Client: The target is a bacterial mRNA interferase.

Target sequence: MKRGEVWWADLGPYRLREQTGRRPVVIWQSDTLTQVLQSVLVIPLTANRQRANLAGTAVVASSPDGLPEDSVALAFQLRAIPKSALQTKIRSLSEDELAELELATDEALGRVEPEKASE

Starting minibinder: SMSAEELREELIKRLKEAIKRLEGINKDHAKAMKKILEKAKKAKTIEEIFEVYKRARSTSKLFPDANPEDKELIEKAWEIIEEFYMKLRASR

The predicted pose of the binder on its target:
């Protein structure tokens, strides 16, 4: 289990209002903490592509051997789950996907604001 | 690895190239990118350059309603900035 890996996870009922059961997530915790904690910070993914128009999101591409659909990582839904909820590794994020998710995380945490053209 | 001055100069160069491509296509993207260019000129440390870069990447997401004919050209203009990320990460 390493930061930036995409996994199928069992999030249980009612944890995400959009969906229950098995969901793809991104591990978003330092590898050092992952070795010593029983829990792991994750960012959930949704197949609802309209969510990509929000700040605090990043696209994670589908592929024949990976995610079945293009998905959106919702950095503002970062949460801790038990390690036992992680089921199957799908793949690691690409460098570009990591960059986008790092930006989405900063947006979710208020560390960066977009530049507006309007006055 | 690149120095803060080299990173700043590279970011400024890329912002100017992207602005040139956007002028005549989309004035809102061009205006926003010009504001980012002025921030880049004032950046002195690697951390400040990184903050300007992050603002540029977040700004690229702000304008979803581009004319479909122009959307690809606008995205390509922002790609000039996005490609800089690898050099910036290597310098941390």
């Amino acid at each position: 289990m390493k930061r930036g890996e995409v996994w199928w996870a069992d999030l249980g009922p009612y944890r995400l209002r959009e969906q229950t059961g098995r969901r793809p997530v991104v591990i978003w915790q330092s590898d050092t903490l992952t070795q010593v904690l029983q829990s792991v910070l994750v960012i959930p993914l949704t197949a609802n592509r309209q969510r990509a128009n929000l700040a605090g999101t990043a696209v994670v591409a589908s592929s024949p051997d990976g995610l079945p659909e293009d998905s959106v990582a919702l950095a503002f839904q970062l949460r801790a789950i038990p390690k036992s909820a992680l089921q199957t590794k799908i793949r690691s994020l690409s460098e570009d996907e990591l960059a986008e998710l790092e930006l989405a995380t900063d947006e979710a945490l208020g560390r960066v604001e977009p530049e507006k053209a309007s006055e | 690895s690149m120095s803060a001055e080299e990173l700043r100069e590279e970011l400024i160069k890329r912002l100017k190239e992207a602005i040139k491509r956007l002028e005549g296509i989309n004035k809102d993207h061009a205006k926003a990118m010009k504001k980012i260019l002025e921030k880049a000129k004032k950046a002195k440390t690697i951390e400040e350059i990184f903050e300007v870069y992050k603002r540029a990447r977040s700004t690229s997401k702000l304008f979803p309603d581009a004319n479909p004919e122009d959307k690809e050209l606008i995205e390509k203009a922002w790609e000039i900035i996005e490609e800089f990320y690898m050099k910036l990460r290597a310098s941390r």

Consultant: The structures and binding effects here are all model predictions, so experiments might show something different.

Client: What does Lys39His with Thr59Tyr do to the binder?

Consultant: Predicted binding is reduced. In the starting design, our template, both positions hold target Glu115: Lys39 by a salt bridge, Thr59 by packing and a hydrogen bond to its backbone. The mutant has no reliable pose. Lost charge or crowding by tyrosine could be responsible.

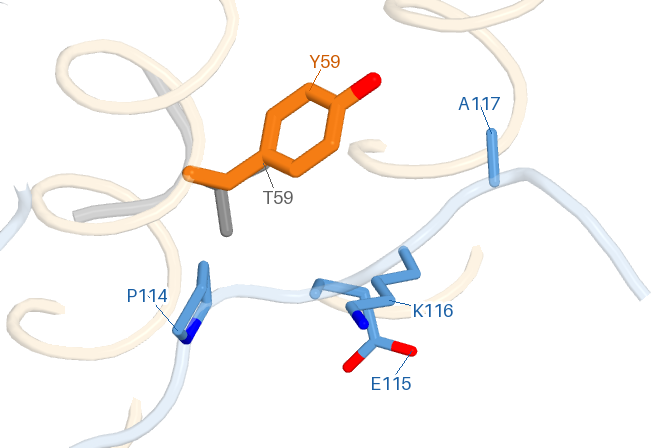
Thr59Tyr is overlaid on the template's pose near target Pro114 to Ala117, with the old side chain gray, the new orange and target residues blue. These views use one predicted model apiece and draw its polar contacts as dashes; the text follows the consensus of the predictions, so the two can differ.

Client: And Asp28Lys with Arg55Val?

Consultant: Predicted affinity decreases. Binder Asp28 rests against target Ala117, while binder Arg55 pairs with target Glu115 and hydrogen-bonds to the Glu113 backbone. Valine's side chain can make neither polar interaction, though the mutant's placement is uncertain and either substitution may contribute.

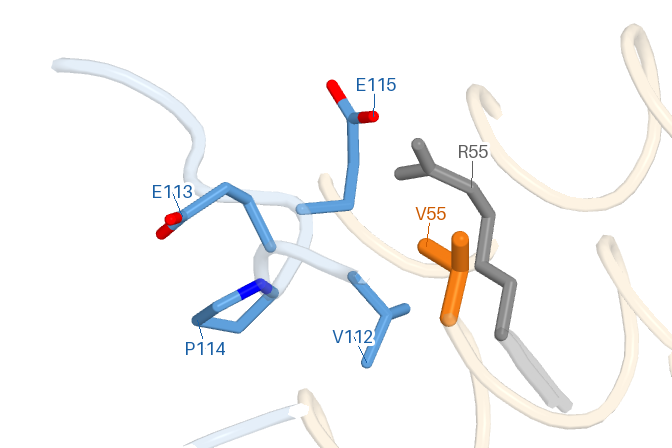
Arg55Val is shown beside target Val112 to Glu115.

Client: What about Glu51Arg alone?

Consultant: It is computed to be unfavorable. Glu51, on binder helix 3, has no consistent target contact, and the mutant cannot be placed reliably, so the contacts leave this unexplained.

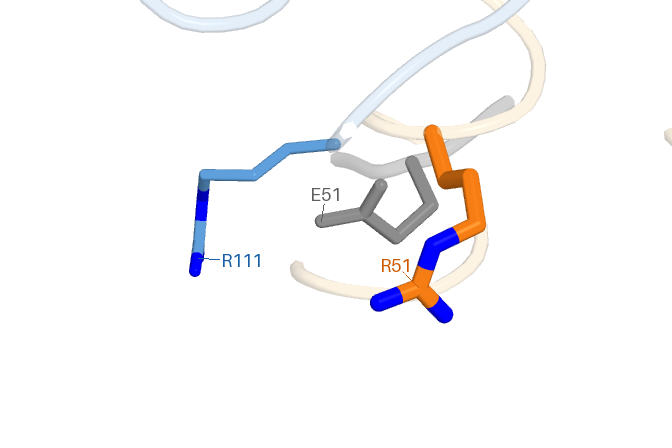
Glu51Arg is overlaid on the template's pose near target Arg111.

Client: How does Ala32Leu with Lys61His fare?

Consultant: It is expected to reduce affinity. Binder Ala32 lies against target Glu115, and binder Lys61 reaches target Glu107 and the Thr57 backbone. Without a dependable mutant pose, I can only suggest that leucine is too large or histidine too short and weakly charged.

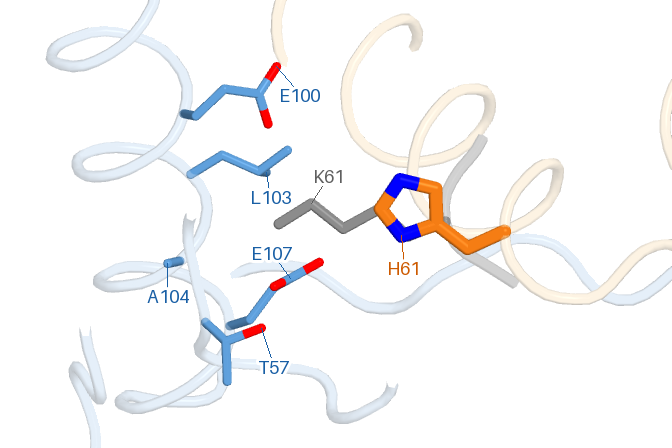
Lys61His is overlaid on the template's pose near target Thr57 and Glu107.

Client: What happens with Phe63Tyr and Pro64Met?

Consultant: Predicted binding is greatly improved, and this mutant becomes the template. Binder Pro64 has no steady partner, whereas Met64 packs against target Asn53. Binder Tyr63 only grazes target Glu115 to Ala117, where phenylalanine packed against Ala117.

Elsewhere, binder Arg57 takes over from Lys61 at the target's Thr57 backbone, binder Phe50 meets target Leu103, and binder Ser58 and Lys61 lose their polar bonds to target Glu107. Methionine's reach may explain the gain, but the substitutions come together.

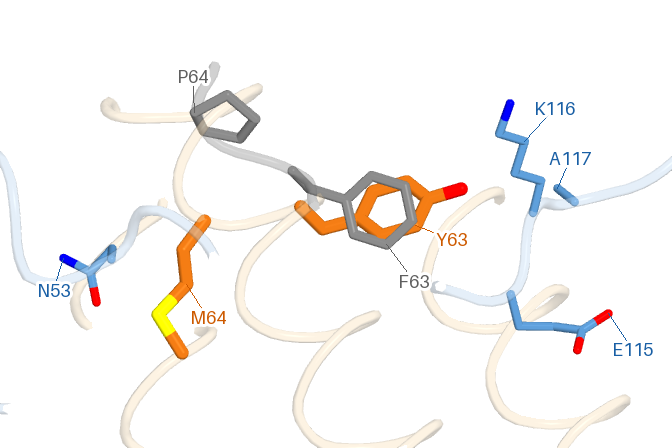
Phe63Tyr and Pro64Met appear near target Asn53 and Glu115 to Ala117, with the old binder overlaid on the new pose.

Client: And Tyr85Asn with Met86Ala?

Consultant: Predicted binding is essentially unchanged, so the template stays. On binder helix 4, Tyr85 covers target Ala99 and Leu103, and Met86 touches target Asp96. The smaller replacements give up most of that contact, at no evident net cost.

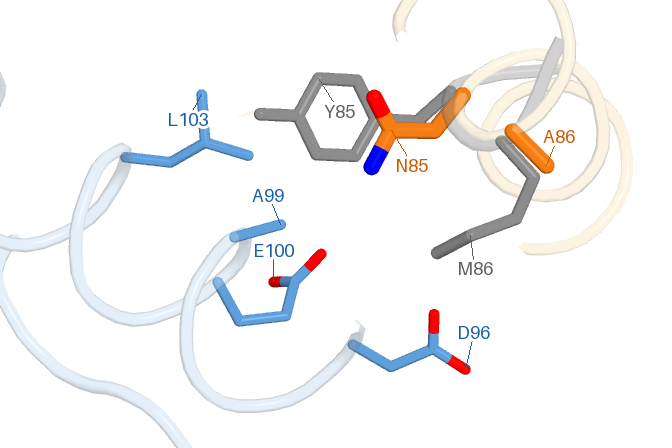
Tyr85Asn and Met86Ala are shown with target Asp96, Ala99, Glu100 and Leu103.

Client: What does Ile36Phe do?

Consultant: Predicted affinity decreases sharply. Ile36, on binder helix 2, sits against target Glu115, and the mutant has no trustworthy pose. The space around that glutamate may be too tight for an aromatic ring.

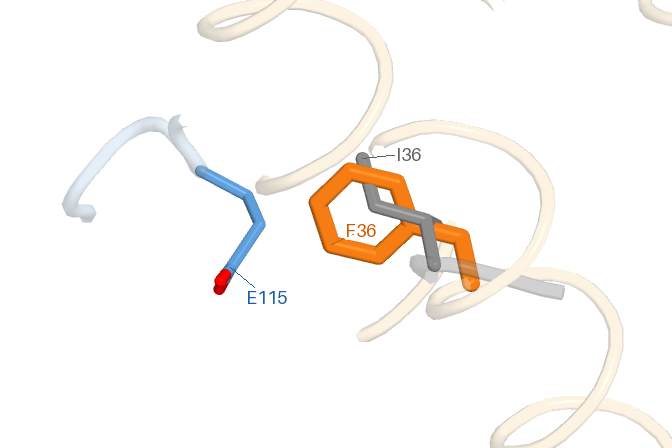
Ile36Phe is shown beside target Glu115.

Client: How about Arg57Val?

Consultant: It is computed to be strongly unfavorable. Binder Arg57 bridges target Glu100 and Glu107, lies along Leu103 and hydrogen-bonds to the Thr57 backbone. The mutant's placement is uncertain, but short, uncharged valine presumably cannot tie these partners together.

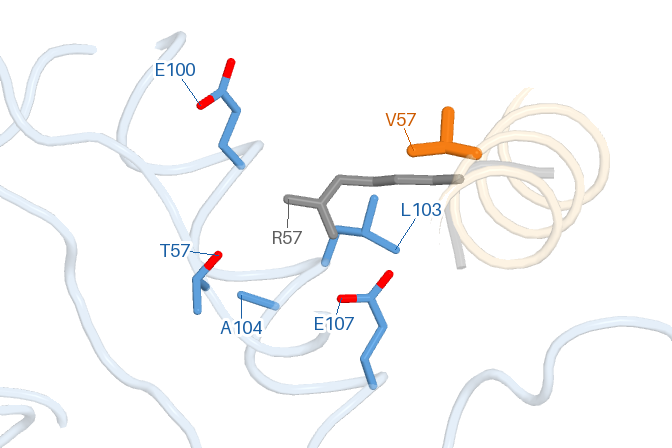
Arg57Val is shown with target Thr57, Glu100, Leu103 and Glu107.

Client: And Ala32Lys with Lys61His?

Consultant: This mutant is far inferior by the score. Binder Ala32 now touches target Glu115 and Lys116, while binder Lys61 follows the target's Ala52 to Ala55 loop and hydrogen-bonds to Thr57. No reliable pose emerges. Both mutants carrying His61 also enlarge Ala32, so the two effects cannot be separated.

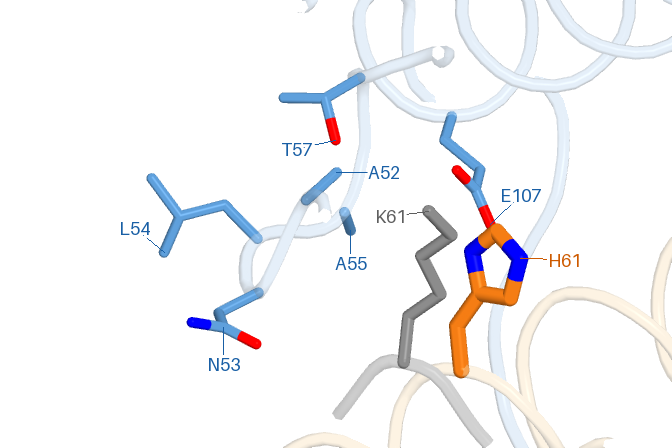
Lys61His is shown with target Ala52 to Ala55, Thr57 and Glu107.

Client: What comes of Lys35Arg with Phe50Arg?

Consultant: Predicted binding is greatly reduced. Binder Arg35 keeps lysine's contacts with target Glu115 and Lys116, adding a Glu115 salt bridge and a hydrogen bond to the Glu119 backbone. However, binder Arg50 loses phenylalanine's contact with target Leu103, and binder Ala32 and Thr59 lose some packing. Those losses may outweigh the new polar bonds.

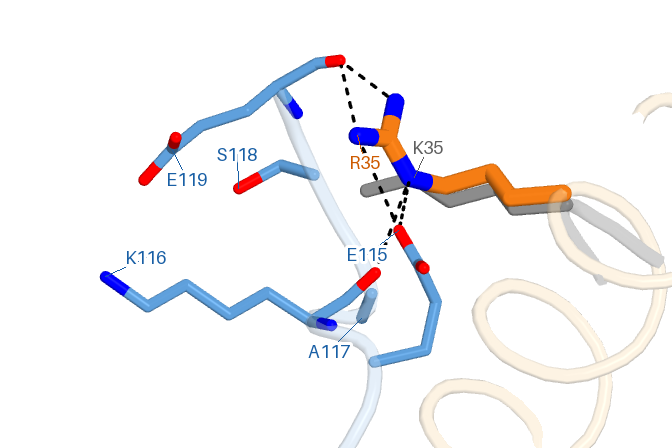
Lys35Arg is shown along target Glu115 to Glu119.

Client: What about Arg55Tyr?

Consultant: It is expected to reduce affinity substantially. Tyrosine leans on target Val112 and Glu113 but gives up arginine's salt bridge to Glu115 and hydrogen bond to the Glu113 backbone. Binder Lys39 picks up a salt bridge to target Glu115, apparently without compensating.

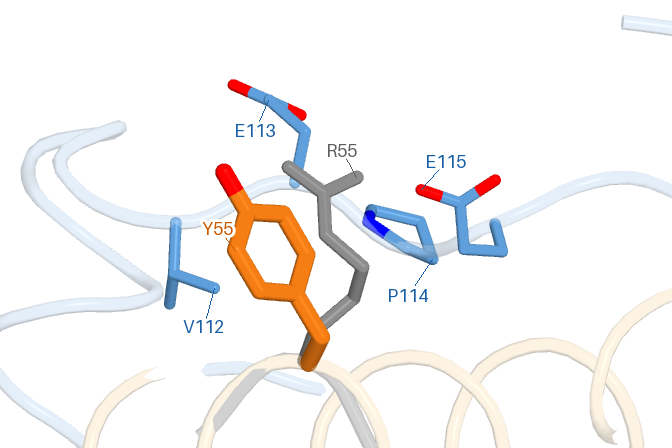
Arg55Tyr is shown beside target Val112 to Glu115.

Client: And Tyr85Met?

Consultant: Predicted affinity decreases. Methionine loses the ring's packing against target Ala99 and Leu103, although binder Arg89 gains a salt bridge to target Glu100. Lost packing is an incomplete explanation, since Tyr85Asn with Met86Ala is tolerated.

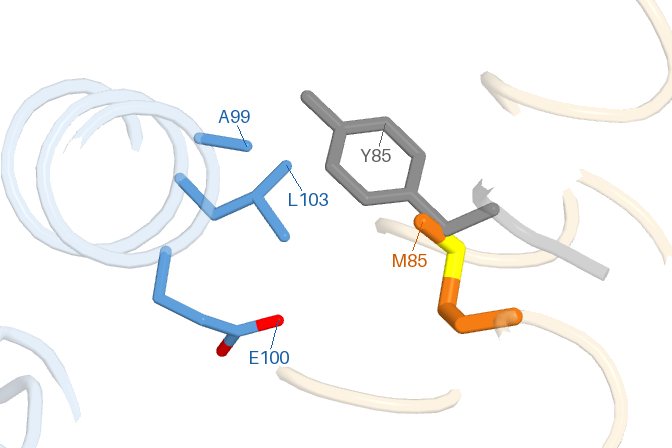
Tyr85Met is shown with target Ala99, Glu100 and Leu103.

Client: How does Ser58Leu fare?

Consultant: Predicted affinity increases, and Leu58 joins the template. Serine touches target Glu107 and Pro114, and leucine extends that contact to Val112 and Glu113. Binder Arg55 also gains a hydrogen bond to the target's Pro114 backbone, and binder Lys39 pairs with target Glu115. With serine's hydrogen bond already gone, a larger nonpolar side chain probably fills space at little cost.

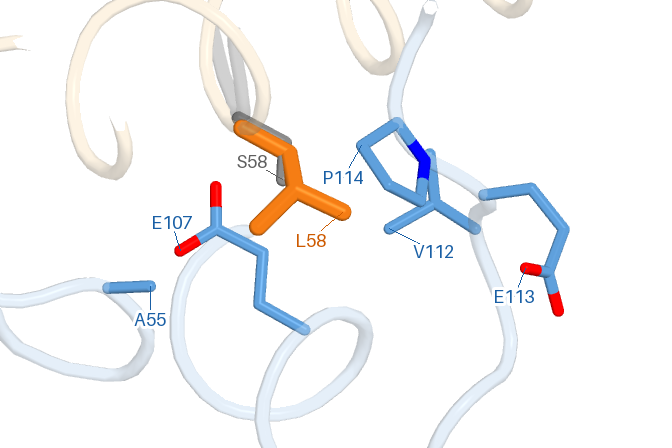
Ser58Leu is shown with target Glu107 and Val112 to Pro114.

Client: What do Met64Tyr and Met86Asp do?

Consultant: The pair is inferior by the score. Binder Tyr64 touches target Asn53 as methionine does, but binder Lys71 loses that residue and binder Lys61 trades the target's Ala52 backbone for that of Thr57. Binder Asp86 replaces a glancing contact with a negative charge near target Asp96. Repulsion, altered loop contacts or both could be responsible.

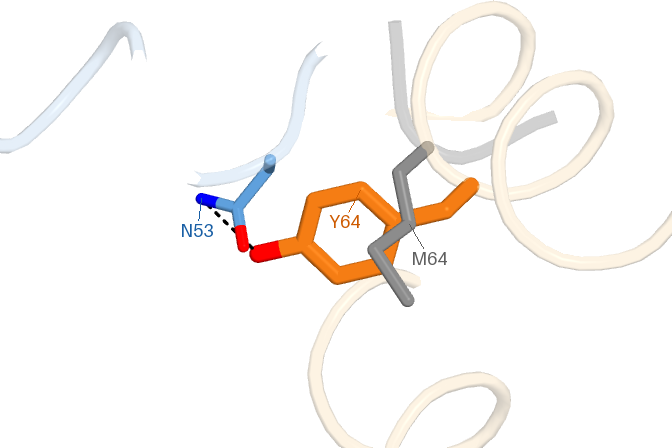
Met64Tyr is shown beside target Asn53.

Client: And Asp65Ser with Lys71Ala?

Consultant: They are expected to enhance affinity, and both enter the template. Binder Asp65 packs against target Leu54 and binder Lys71 against target Asn53, while their replacements only brush that loop. The contacts don't explain the gain, though removing charges beside an uncharged loop might lower the cost of shedding water.

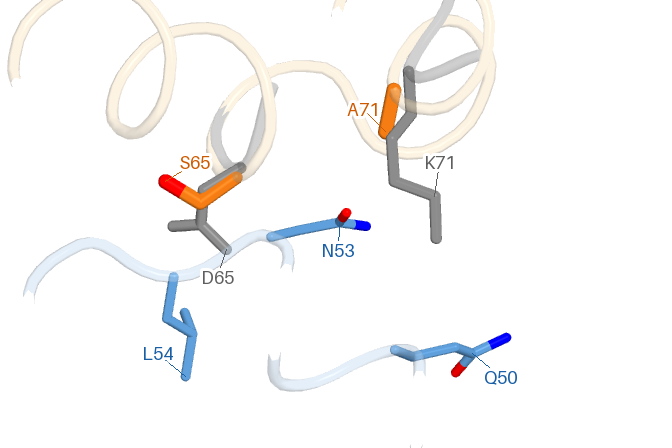
Asp65Ser and Lys71Ala are shown with target Gln50, Asn53 and Leu54.

Client: What about Met64Val?

Consultant: Predicted binding is reduced, so Met64 stays. Both side chains touch target Asn53, leaving no clear cause. Flexible methionine may fit better than short, branched valine.

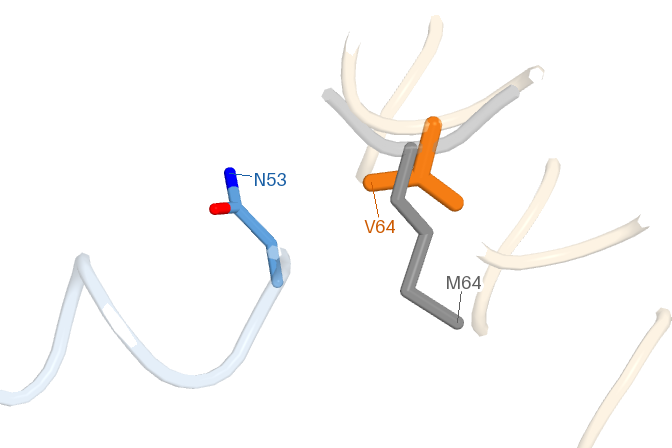
Met64Val is shown beside target Asn53.

Client: Which design ranks highest overall?

Consultant: The one carrying Ser58Leu, Phe63Tyr, Pro64Met, Asp65Ser and Lys71Ala, whose predicted binding is greatly improved over the start, with a confidently modelled interface.

Its sequence: SMSAEELREELIKRLKEAIKRLEGINKDHAKAMKKILEKAKKAKTIEEIFEVYKRARLTSKLYMSANPEDAELIEKAWEIIEEFYMKLRASR

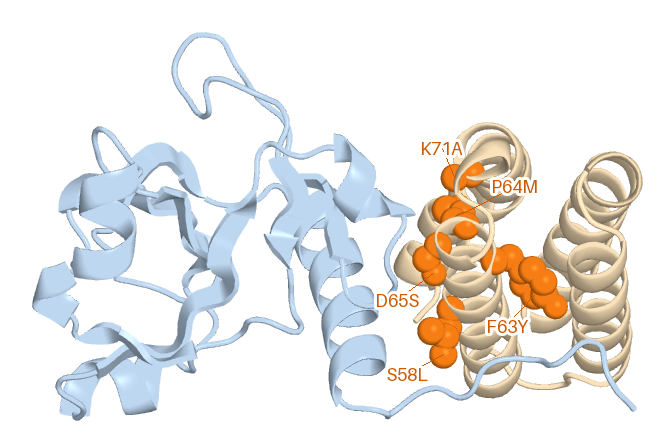
The whole complex shows the target in pale blue and the binder in pale orange, with side chains that differ from the start as orange spheres.

Client: So what does this target want from a binder?

Consultant: The predictions favor precisely placed positive charge: binder Arg55 at target Glu115, and binder Arg57 between target Glu100 and Glu107. They also favor nonpolar side chains of fitting size, with binder Ile36 against target Glu115, Leu58 against target Val112 to Pro114, and Met64 at target Asn53. Less certainly, since the evidence comes from pairs, they favor keeping binder Ala32, Lys39, Phe50, Thr59 and Lys61, with small, neutral residues at 65 and 71.

They disfavor aromatic rings at binder positions 36 and 55, valine at 57 or 64, methionine at 85, and possibly an acid facing target Asp96. Although the site is acidic, extra arginine is no general remedy: the mutants that add it are computed to be unfavorable.